# Mutating a nanobody against a DUF7768 domain-containing protein

The starting design is a 113-residue nanobody with no dependable predicted position on its target, a DUF7768 domain-containing protein. All structures and binding effects here are computed, not observed.

Target sequence: MPSDRGRDAVEPEEAPPAPLTAPGDLPAGGKSAEDILASIFSPVPEASPLEQLEQTLRHPKKLIYIAMSNRNFYWRMHVSKVVLDEGYVPINPFMLFDYYLLHTVPKQLVREAINNLLSRCDEVWVFGTMSLGVKVQVGIARRLKKPLRFYDIADLPEQVYRISEKLAQEEGRD

Starting nanobody: DVQLQASGGGSVQAGGSLRLSCVASQNLDDDYYLGWYRQVPGSQRERVALIYDERIYYAGSVEGRFTISRDNAKNSIYLQMNNLKPEDSAVYYCRARKYRLYWGQGTQVTVSS

Folding the sequences together gives this model.
Amino acid sequence: MPSDRGRDAVEPEEAPPAPLTAPGDLPAGGKSAEDILASIFSPVPEASPLEQLEQTLRHPKKLIYIAMSNRNFYWRMHVSKVVLDEGYVPINPFMLFDYYLLHTVPKQLVREAINNLLSRCDEVWVFGTMSLGVKVQVGIARRLKKPLRFYDIADLPEQVYRISEKLAQEEGRD
Amino acid sequence: DVQLQASGGGSVQAGGSLRLSCVASQNLDDDYYLGWYRQVPGSQRERVALIYDERIYYAGSVEGRFTISRDNAKNSIYLQMNNLKPEDSAVYYCRARKYRLYWGQGTQVTVSS
């Protein structure tokens, strides 16, 4: 399975699609974010809430700590989606400790919370280039013997490729 | 919106060289992923070379033969292609991505044996 990156190359766009300019650009009959959220928290007709909880407790999903450079902050939800699509729970510090908390809470408290989250996650997945901060988190993951995965995000929004640790360490060598 | 204008394609014999240019309509700072991609009809597009914040990546198939560079003063990126092979024949596209994705128009490279 150490396959190369070129397997799932994205089809070229002849021209970039026009950006969405207003909420009305969505397909007719599409659900609002509020409606989607309401449906997630409502009971499903096929199973009682207790049955759903028991099913979850019997088959717990892994918590995946997302390690990424702040330079890729814009893409934090796209990389978190990769984890969710794989069937795991994404734990992304850039989605938990956003603008307001970073400006109103002492930095050492945030750092301690982030390290605590990392220590409690089942795996650590690295997205993009390994900044100094990401390298430190990878070192912590190794000391805690947490499985690591590495992803190339250069082809976002179209594609995210899993890559080997060796290749991830060699990116940006020049 | 950023506009990308690619140029420099053409026909050469195997072993030859070409230099592709891609001019952006505005400044592209170091947070942009800037790259060259290529596609032959019926195949998926593949990444050839990439620059991101002084970091450079090349596909293994072009290792040692191609060089990507940028000139910030001219809002341009380049792909110097040396020792060209028939398998390098493709339409080449430049790509720039920060918050939005921009593609240049393709420029054809044809390498005859």
């Amino acid at each position: 399975m150490p396959s190369d990156r070129g397997r799932d190359a994205v089809e070229p766009e002849e021209a970039p699609p026009a950006p969405l300019t207003a909420p009305g650009d969505l397909p007719a009959g599409g659900k609002s974010a509020e409606d989607i959220l309401a449906s997630i928290f409502s009971p499903v007709p096929e199973a009682s809430p207790l049955e759903q909880l028991e099913q979850t407790l019997r088959h717990p999903k892994k918590l995946i700590y997302i390690a990424m450079s702040n330079r890729n902050f814009y893409w934090r939800m796209h990389v978190s989606k990769v984890v969710l699509d794989e069937g795991y729970v994404p734990i992304n510090p850039f989605m938990l400790f956003d603008y307001y908390l970073l400006h109103t809470v002492p930095k050492q408290l945030v750092r301690e919370a982030i390290n605590n989250l990392l220590s409690r996650c089942d795996e650590v997945w690295v997205f993009g280039t390994m900044s100094l901060g990401v390298k430190v988190q990878v070192g912590i993951a190794r000391r805690l013997k947490k499985p690591l995965r590495f992803y190339d995000i250069a082809d976002l929004p179209e594609q995210v490729y899993r890559i080997s640790e060796k290749l991830a360490q060699e990116e940006g060598r020049d | 919106d950023v506009q990308l204008q690619a140029s420099g394609g053409g026909s050469v014999q195997a072993g030859g060289s070409l230099r592709l240019s891609c001019v952006a309509s505005q400044n592209l700072d170091d947070d942009y992923y800037l790259g060259w991609y290529r596609q032959v009809p019926g195949s998926q597009r593949e990444r050839v070379a990439l620059i991101y914040d002084e970091r450079i990546y090349y596909a293994g198939s072009v290792e040692g033969r191609f060089t990507i560079s940028r000139d910030n003063a001219k809002n341009s990126i380049y792909l110097q292609m040396n020792n060209l092979k028939p398998e390098d024949s493709a339409v080449y596209y430049c790509r720039a991505r920060k918050y939005r994705l921009y593609w240049g128009q393709g420029t054809q490279v044809t390498v005859s044996s």

Numbering is sequential along each chain, not by an antibody scheme. Each candidate is made from, and compared with, the parent sequence, meaning the best design so far.

## 1. Candidate Y32W

Our model suggests that Y32W hinders recognition of the target. The mutation enlarges an aromatic side chain in CDR1, but neither version settles on the target, so contacts cannot explain the loss.

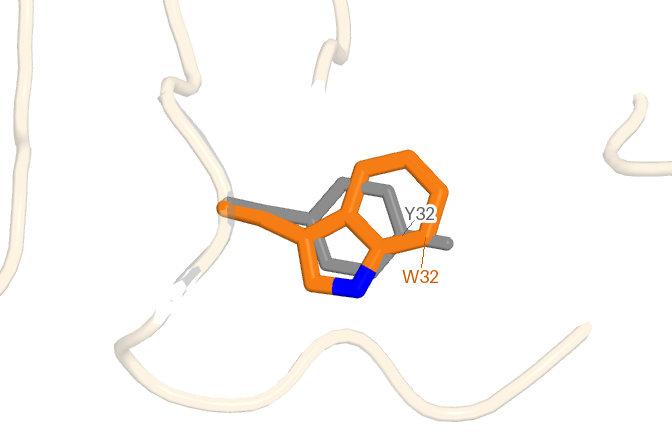
Y32W, with no target residue near enough to draw; close-ups show old side chains in gray, new ones in orange and target residues in blue. These views use one predicted model apiece and draw its polar contacts as dashes; the text counts only contacts that most of the models share.

## 2. Candidate Y33R + D53K + R100K

With Y33R + D53K + R100K, the predicted interface is likely worse than that of the parent sequence. CDR1 and CDR2 gain positive charge, while CDR3 exchanges one basic residue for another. The binder still has no reliable placement, and the three effects cannot be separated.

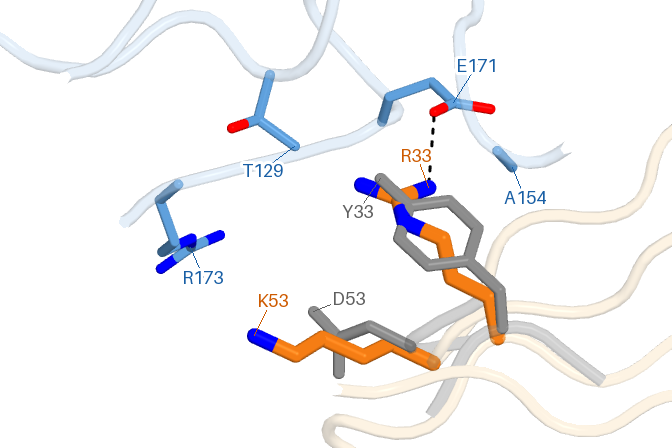
Y33R and D53K with target Thr129, Ala154, Glu171 and Arg173.

## 3. Candidate R97K

For this binder, R97K is predicted to hinder binding. Lysine keeps the positive charge in CDR3 but offers fewer hydrogen-bond donors than arginine. Without a settled complex, no particular contact can be blamed.

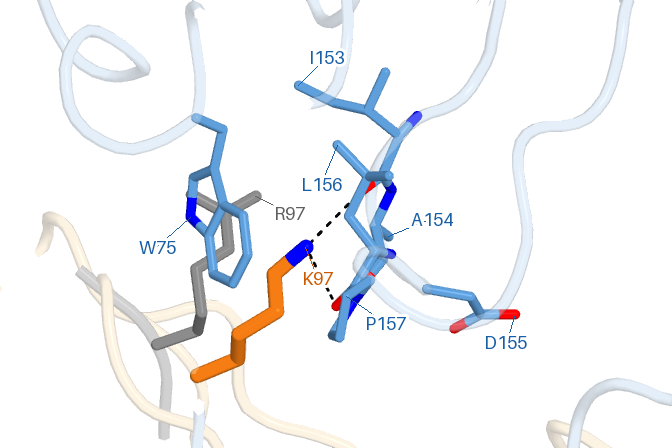
R97K with target Trp75 and Ile153 through Pro157.

## 4. Candidate Y33R + Y99G

Here Y33R + Y99G lowers predicted binding. CDR1 and CDR3 each lose an aromatic ring, and glycine allows more backbone motion. Placement remains uncertain, leaving the cause open. The starting design stays the parent sequence.

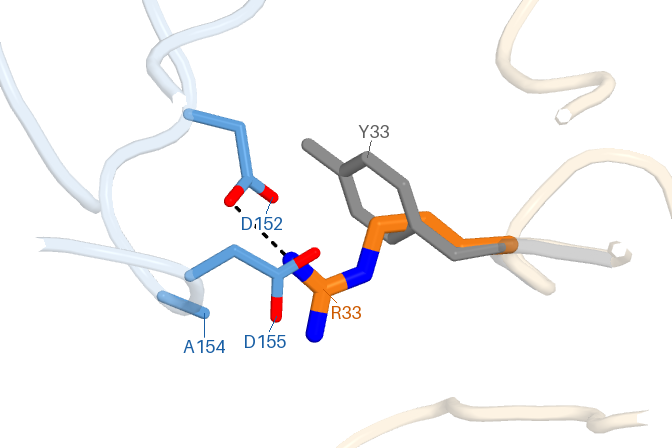
Y33R with target Asp152, Ala154 and Asp155.

## 5. Candidate L101P

After L101P, the binder is expected to hold the target more tightly than the parent sequence does. A defined complex emerges, with the new CDR3 proline resting against target Pro157 and Glu158. Proline restricts the backbone and may hold the loop in a suitable shape. L101P is carried forward.

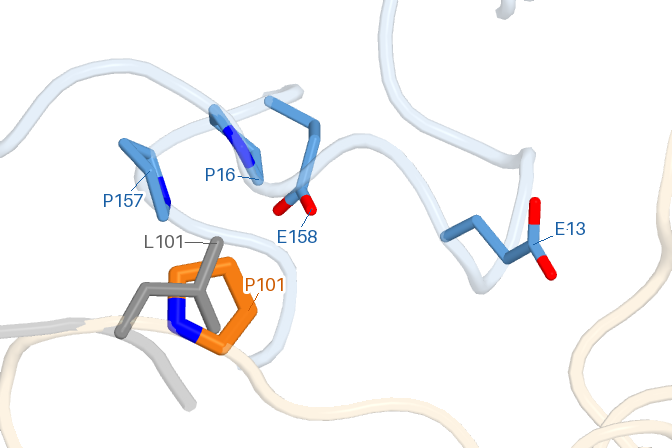
L101P with target Glu13, Pro16, Pro157 and Glu158.

## 6. Candidate I56T + R97K

Once I56T + R97K is introduced, the nanobody becomes a far weaker binder in the model. In the parent sequence, binder Arg97 lies against target Trp75 and Leu156 and hydrogen-bonds to the backbone of Ile153, Ala154 and Leu156. Binder Ile56, in CDR2, makes no lasting contact. The candidate loses its defined placement, perhaps because lysine cannot sustain that network in this setting.

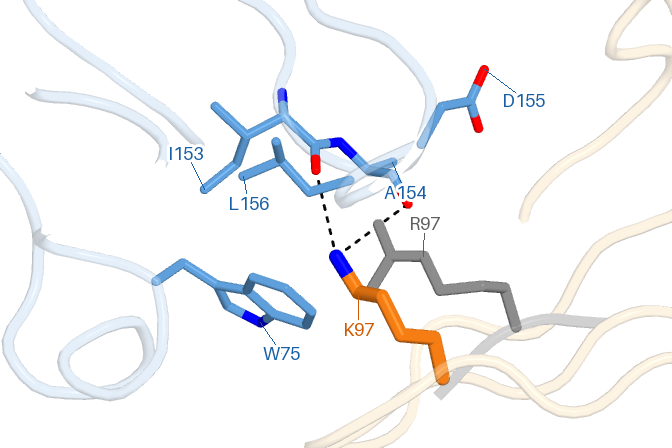
R97K with target Trp75 and Ile153 through Leu156.

## 7. Candidate Y33Q + R97K

Our model suggests that Y33Q + R97K greatly hinders recognition. It replaces the binder ring that lies against target Ala154 and again alters the hydrogen-bonding residue at position 97. The complex becomes uncertain. R97K, shared with the previous candidate, is the natural suspect, though neither pair isolates it.

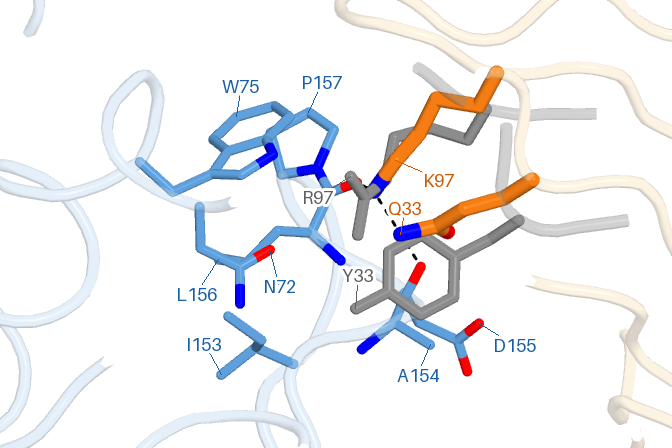
R97K and Y33Q with target Asn72, Trp75 and Ile153 through Pro157.

## 8. Candidate Y33Q + Y52R + E54G

With Y33Q + Y52R + E54G, the predicted interface is likely better than that of the parent sequence. Binder Gln33 keeps the contact with target Ala154 and adds a hydrogen bond to its backbone. In CDR2, Arg52 only grazes target Thr129 and Ala154, where tyrosine lay against Thr129, and Gly54 gives up glutamate's faint contact with target Gly172.

The binder shifts, and its Trp103 gains a hydrogen bond to target Glu158. Binder Asp30, Leu50 and Arg55 lose their hold on target Arg71, Ala154 and Thr129, respectively. No mutation can take sole credit, and all three are kept.

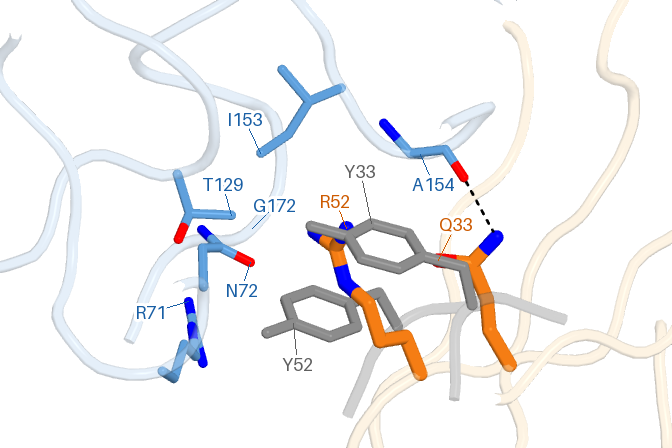
Y52R and Y33Q with target Arg71, Asn72, Thr129, Ile153, Ala154 and Gly172.

## 9. Candidate D53S + R95A

For this binder, D53S + R95A is predicted to hinder binding severely. Binder Asp53 forms a salt bridge with target Arg71. Binder Arg95, in CDR3, forms another with target Glu158 and hydrogen-bonds to the backbone of Ala154 and Leu156. The small, neutral replacements can make neither bridge, which plausibly explains why the binder no longer settles.

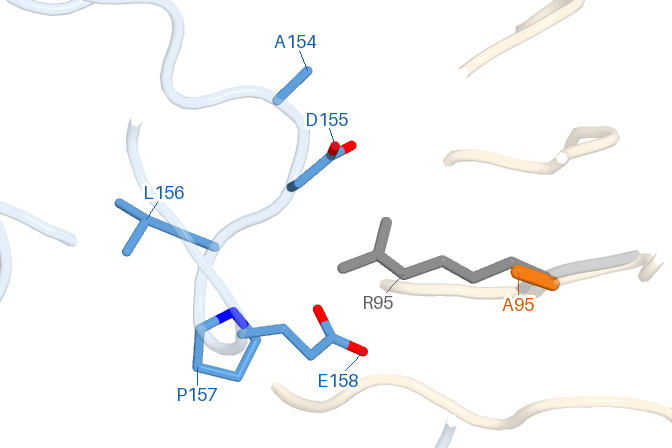
R95A with target Ala154 through Glu158.

## 10. Candidate I56T + Y99F

Here I56T + Y99F raises predicted binding. Binder Thr56, like isoleucine, has no lasting target contact. Binder Phe99 keeps the aromatic contact with target Tyr74 and also reaches Pro17, a nonpolar partner suited to a ring without a hydroxyl. The binder shifts, and its Arg52 gains a salt bridge with target Asp174. Either mutation may contribute, and both join the parent sequence.

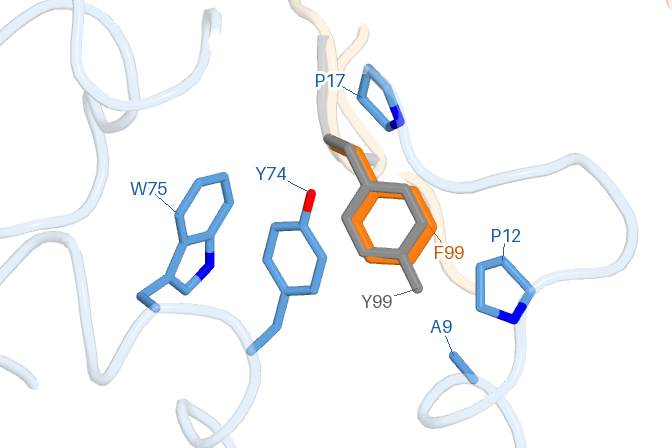
Y99F with target Ala9, Pro12, Pro17, Tyr74 and Trp75.

## 11. Candidate L50H + R97M

After L50H + R97M, the binder is expected to hold the target far more loosely than the parent sequence does. Binder Leu50, in CDR2, only brushes target Ala154 and Asp174, whereas Arg97 lies against target Trp75 and bonds to the backbone of Ala154 and Leu156. Methionine has no side-chain donor for those bonds. This may explain the loss of a defined complex, although histidine could also contribute.

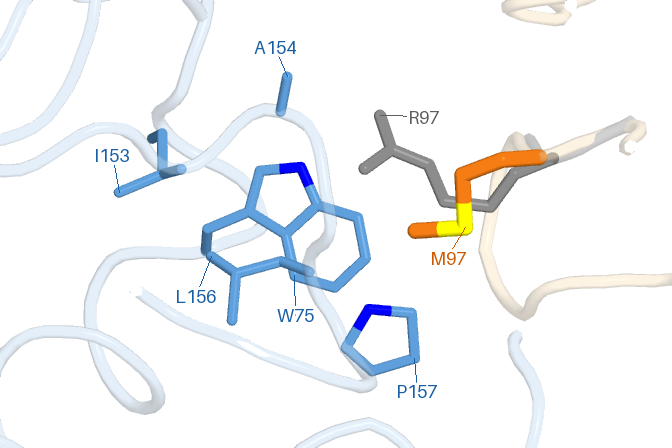
R97M with target Trp75, Ile153, Ala154, Leu156 and Pro157.

## 12. Candidate R55Q + F99S

Once R55Q + F99S is introduced, the nanobody becomes a much weaker binder in the model. Neutral glutamine cannot keep the salt bridge from binder Arg55 to target Glu171, and serine lacks the ring that meets target Pro17 and Tyr74. Either loss could account for the uncertain placement that follows.

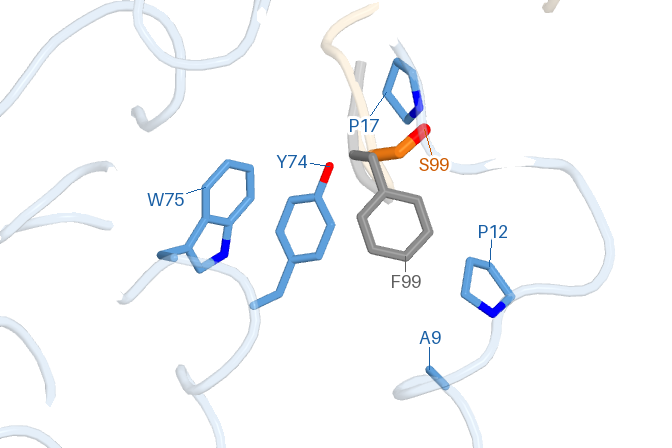
F99S with target Ala9, Pro12, Pro17, Tyr74 and Trp75.

## 13. Candidate D53Y + R97K

Our model suggests that D53Y + R97K enhances recognition. Binder Tyr53 trades the salt bridge with target Arg71 for close contact, as aromatic rings often make with arginine. Binder Lys97 retains the contact with target Trp75 and the backbone bonds to Ala154 and Leu156. Lysine can therefore serve here, and its earlier results apparently depend on context.

As the binder shifts, its Arg52 bonds to the backbone of target Arg71, its Arg55 settles against target Glu171, and its Lys98 meets target Tyr74. The bridge from Arg52 to target Asp174 disappears, as do the contacts of binder Pro101 and Trp103 with target Glu158. Both mutations are carried forward, their separate effects unknown.

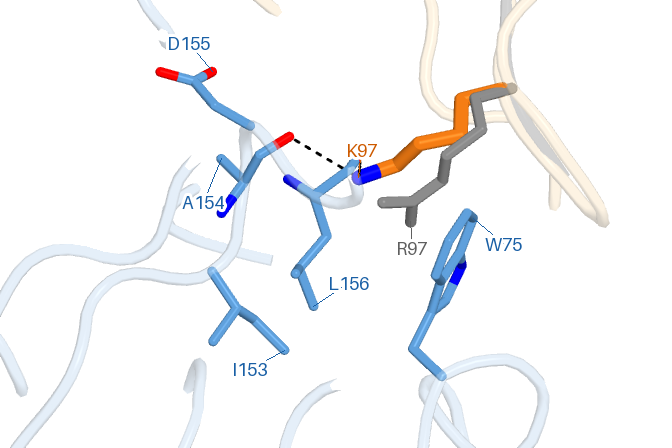
R97K with target Trp75 and Ile153 through Leu156.

## 14. Candidate D31Y + R55K

With D31Y + R55K, the predicted interface is likely far worse than that of the parent sequence. Binder Asp31, in CDR1, lightly contacts target Arg71 and Tyr74, while Arg55 both leans on and charge-pairs with target Glu171. The candidate finds no reliable position. Tyrosine may crowd the interface, or lysine may not reproduce arginine's reach and flat charged group.

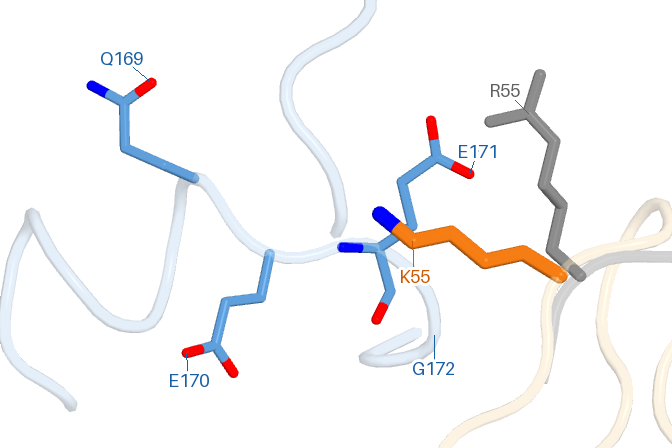
R55K with target Gln169 through Gly172.

## 15. Candidate Y32W + Y53D + F99Y

For this binder, Y32W + Y53D + F99Y is predicted to hinder binding greatly. Binder Tyr32 has no persistent contact, Tyr53 rests against target Arg71, and Phe99 meets target Tyr74. The candidate has no settled placement. Asp53 and Tyr99 both appear in earlier defined complexes, so the cause may be tryptophan or the changed context; contacts do not decide it.

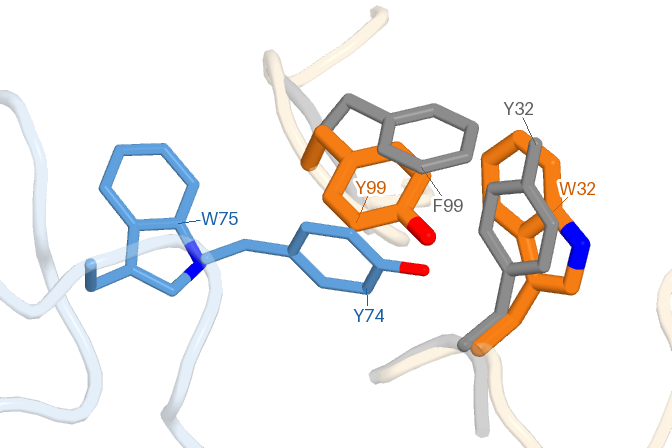
F99Y and Y32W with target Tyr74 and Trp75.

## 16. Candidate F99Y + R100P

Here F99Y + R100P keeps predicted binding about steady. Binder Tyr99 retains target Tyr74 and adds Ala22, Pro23 and Trp75, while Pro100 gives up arginine's light contact with Trp75.

The binder shifts, bringing its Arg47 and Leu50 to target Gly172. Its Arg52 regains the salt bridge with target Asp174 but loses a bond to that residue's backbone and its close fit against Arg71. Binder Lys97 loses its bond to target Leu156. Gains and losses seem to cancel, and the parent sequence stays.

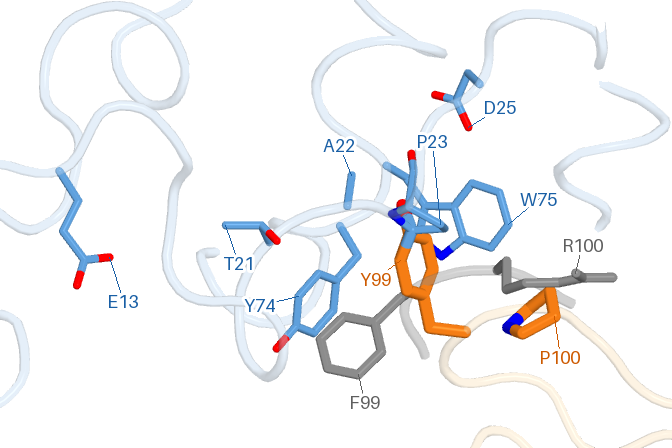
F99Y and R100P with target Ala22, Pro23, Tyr74 and Trp75.

## The best design and what the target favors

Candidate 13 is the best overall, carrying Y33Q + Y52R + D53Y + E54G + I56T + R97K + Y99F + L101P. It is predicted to bind far better than the starting design, with moderate confidence in its interface.

Final nanobody: DVQLQASGGGSVQAGGSLRLSCVASQNLDDDYQLGWYRQVPGSQRERVALIRYGRTYYAGSVEGRFTISRDNAKNSIYLQMNNLKPEDSAVYYCRAKKFRPYWGQGTQVTVSS

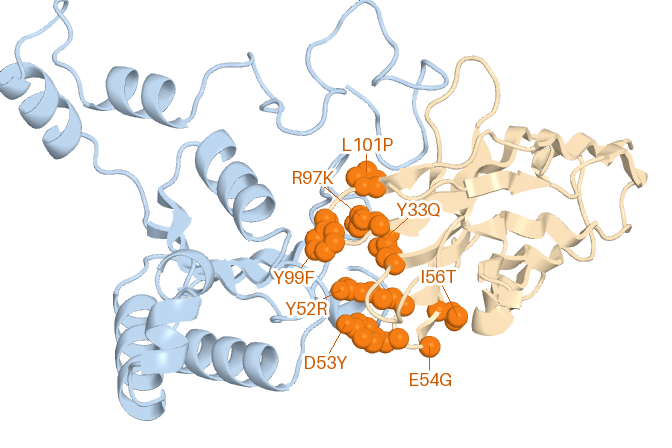
The final complex, with the target pale blue, the binder pale orange and side chains that differ from the start as orange spheres.

The predictions favor hydrogen-bond donors facing the exposed loop backbone at target Ala154 and Leu156, supplied by binder Gln33, Arg95 and a basic residue at position 97. Binder Arg52 similarly bonds to the backbone of target Arg71 and Asp174.

The target's acidic residues suit arginine: binder Arg95 pairs with Glu158, Arg55 with Glu171, and framework Arg47 with Asp152 and Asp155, despite the like charge of target Arg173 nearby. Framework Tyr37 also hydrogen-bonds to target Asp155.

Rings suit the remaining patches, with binder Tyr53 against target Arg71, phenylalanine or tyrosine at binder position 99 against target Tyr74, and binder Pro101 against target Pro157. Proline there is the only favorable mutation tested alone.

The predictions argue against tryptophan at binder position 32. More tentatively, since these changes come in combinations, they disfavor replacing Arg55 or Arg95, removing the donor at position 97, or losing the ring at position 99. Even an exchange of arginine for lysine needs judging in its own context.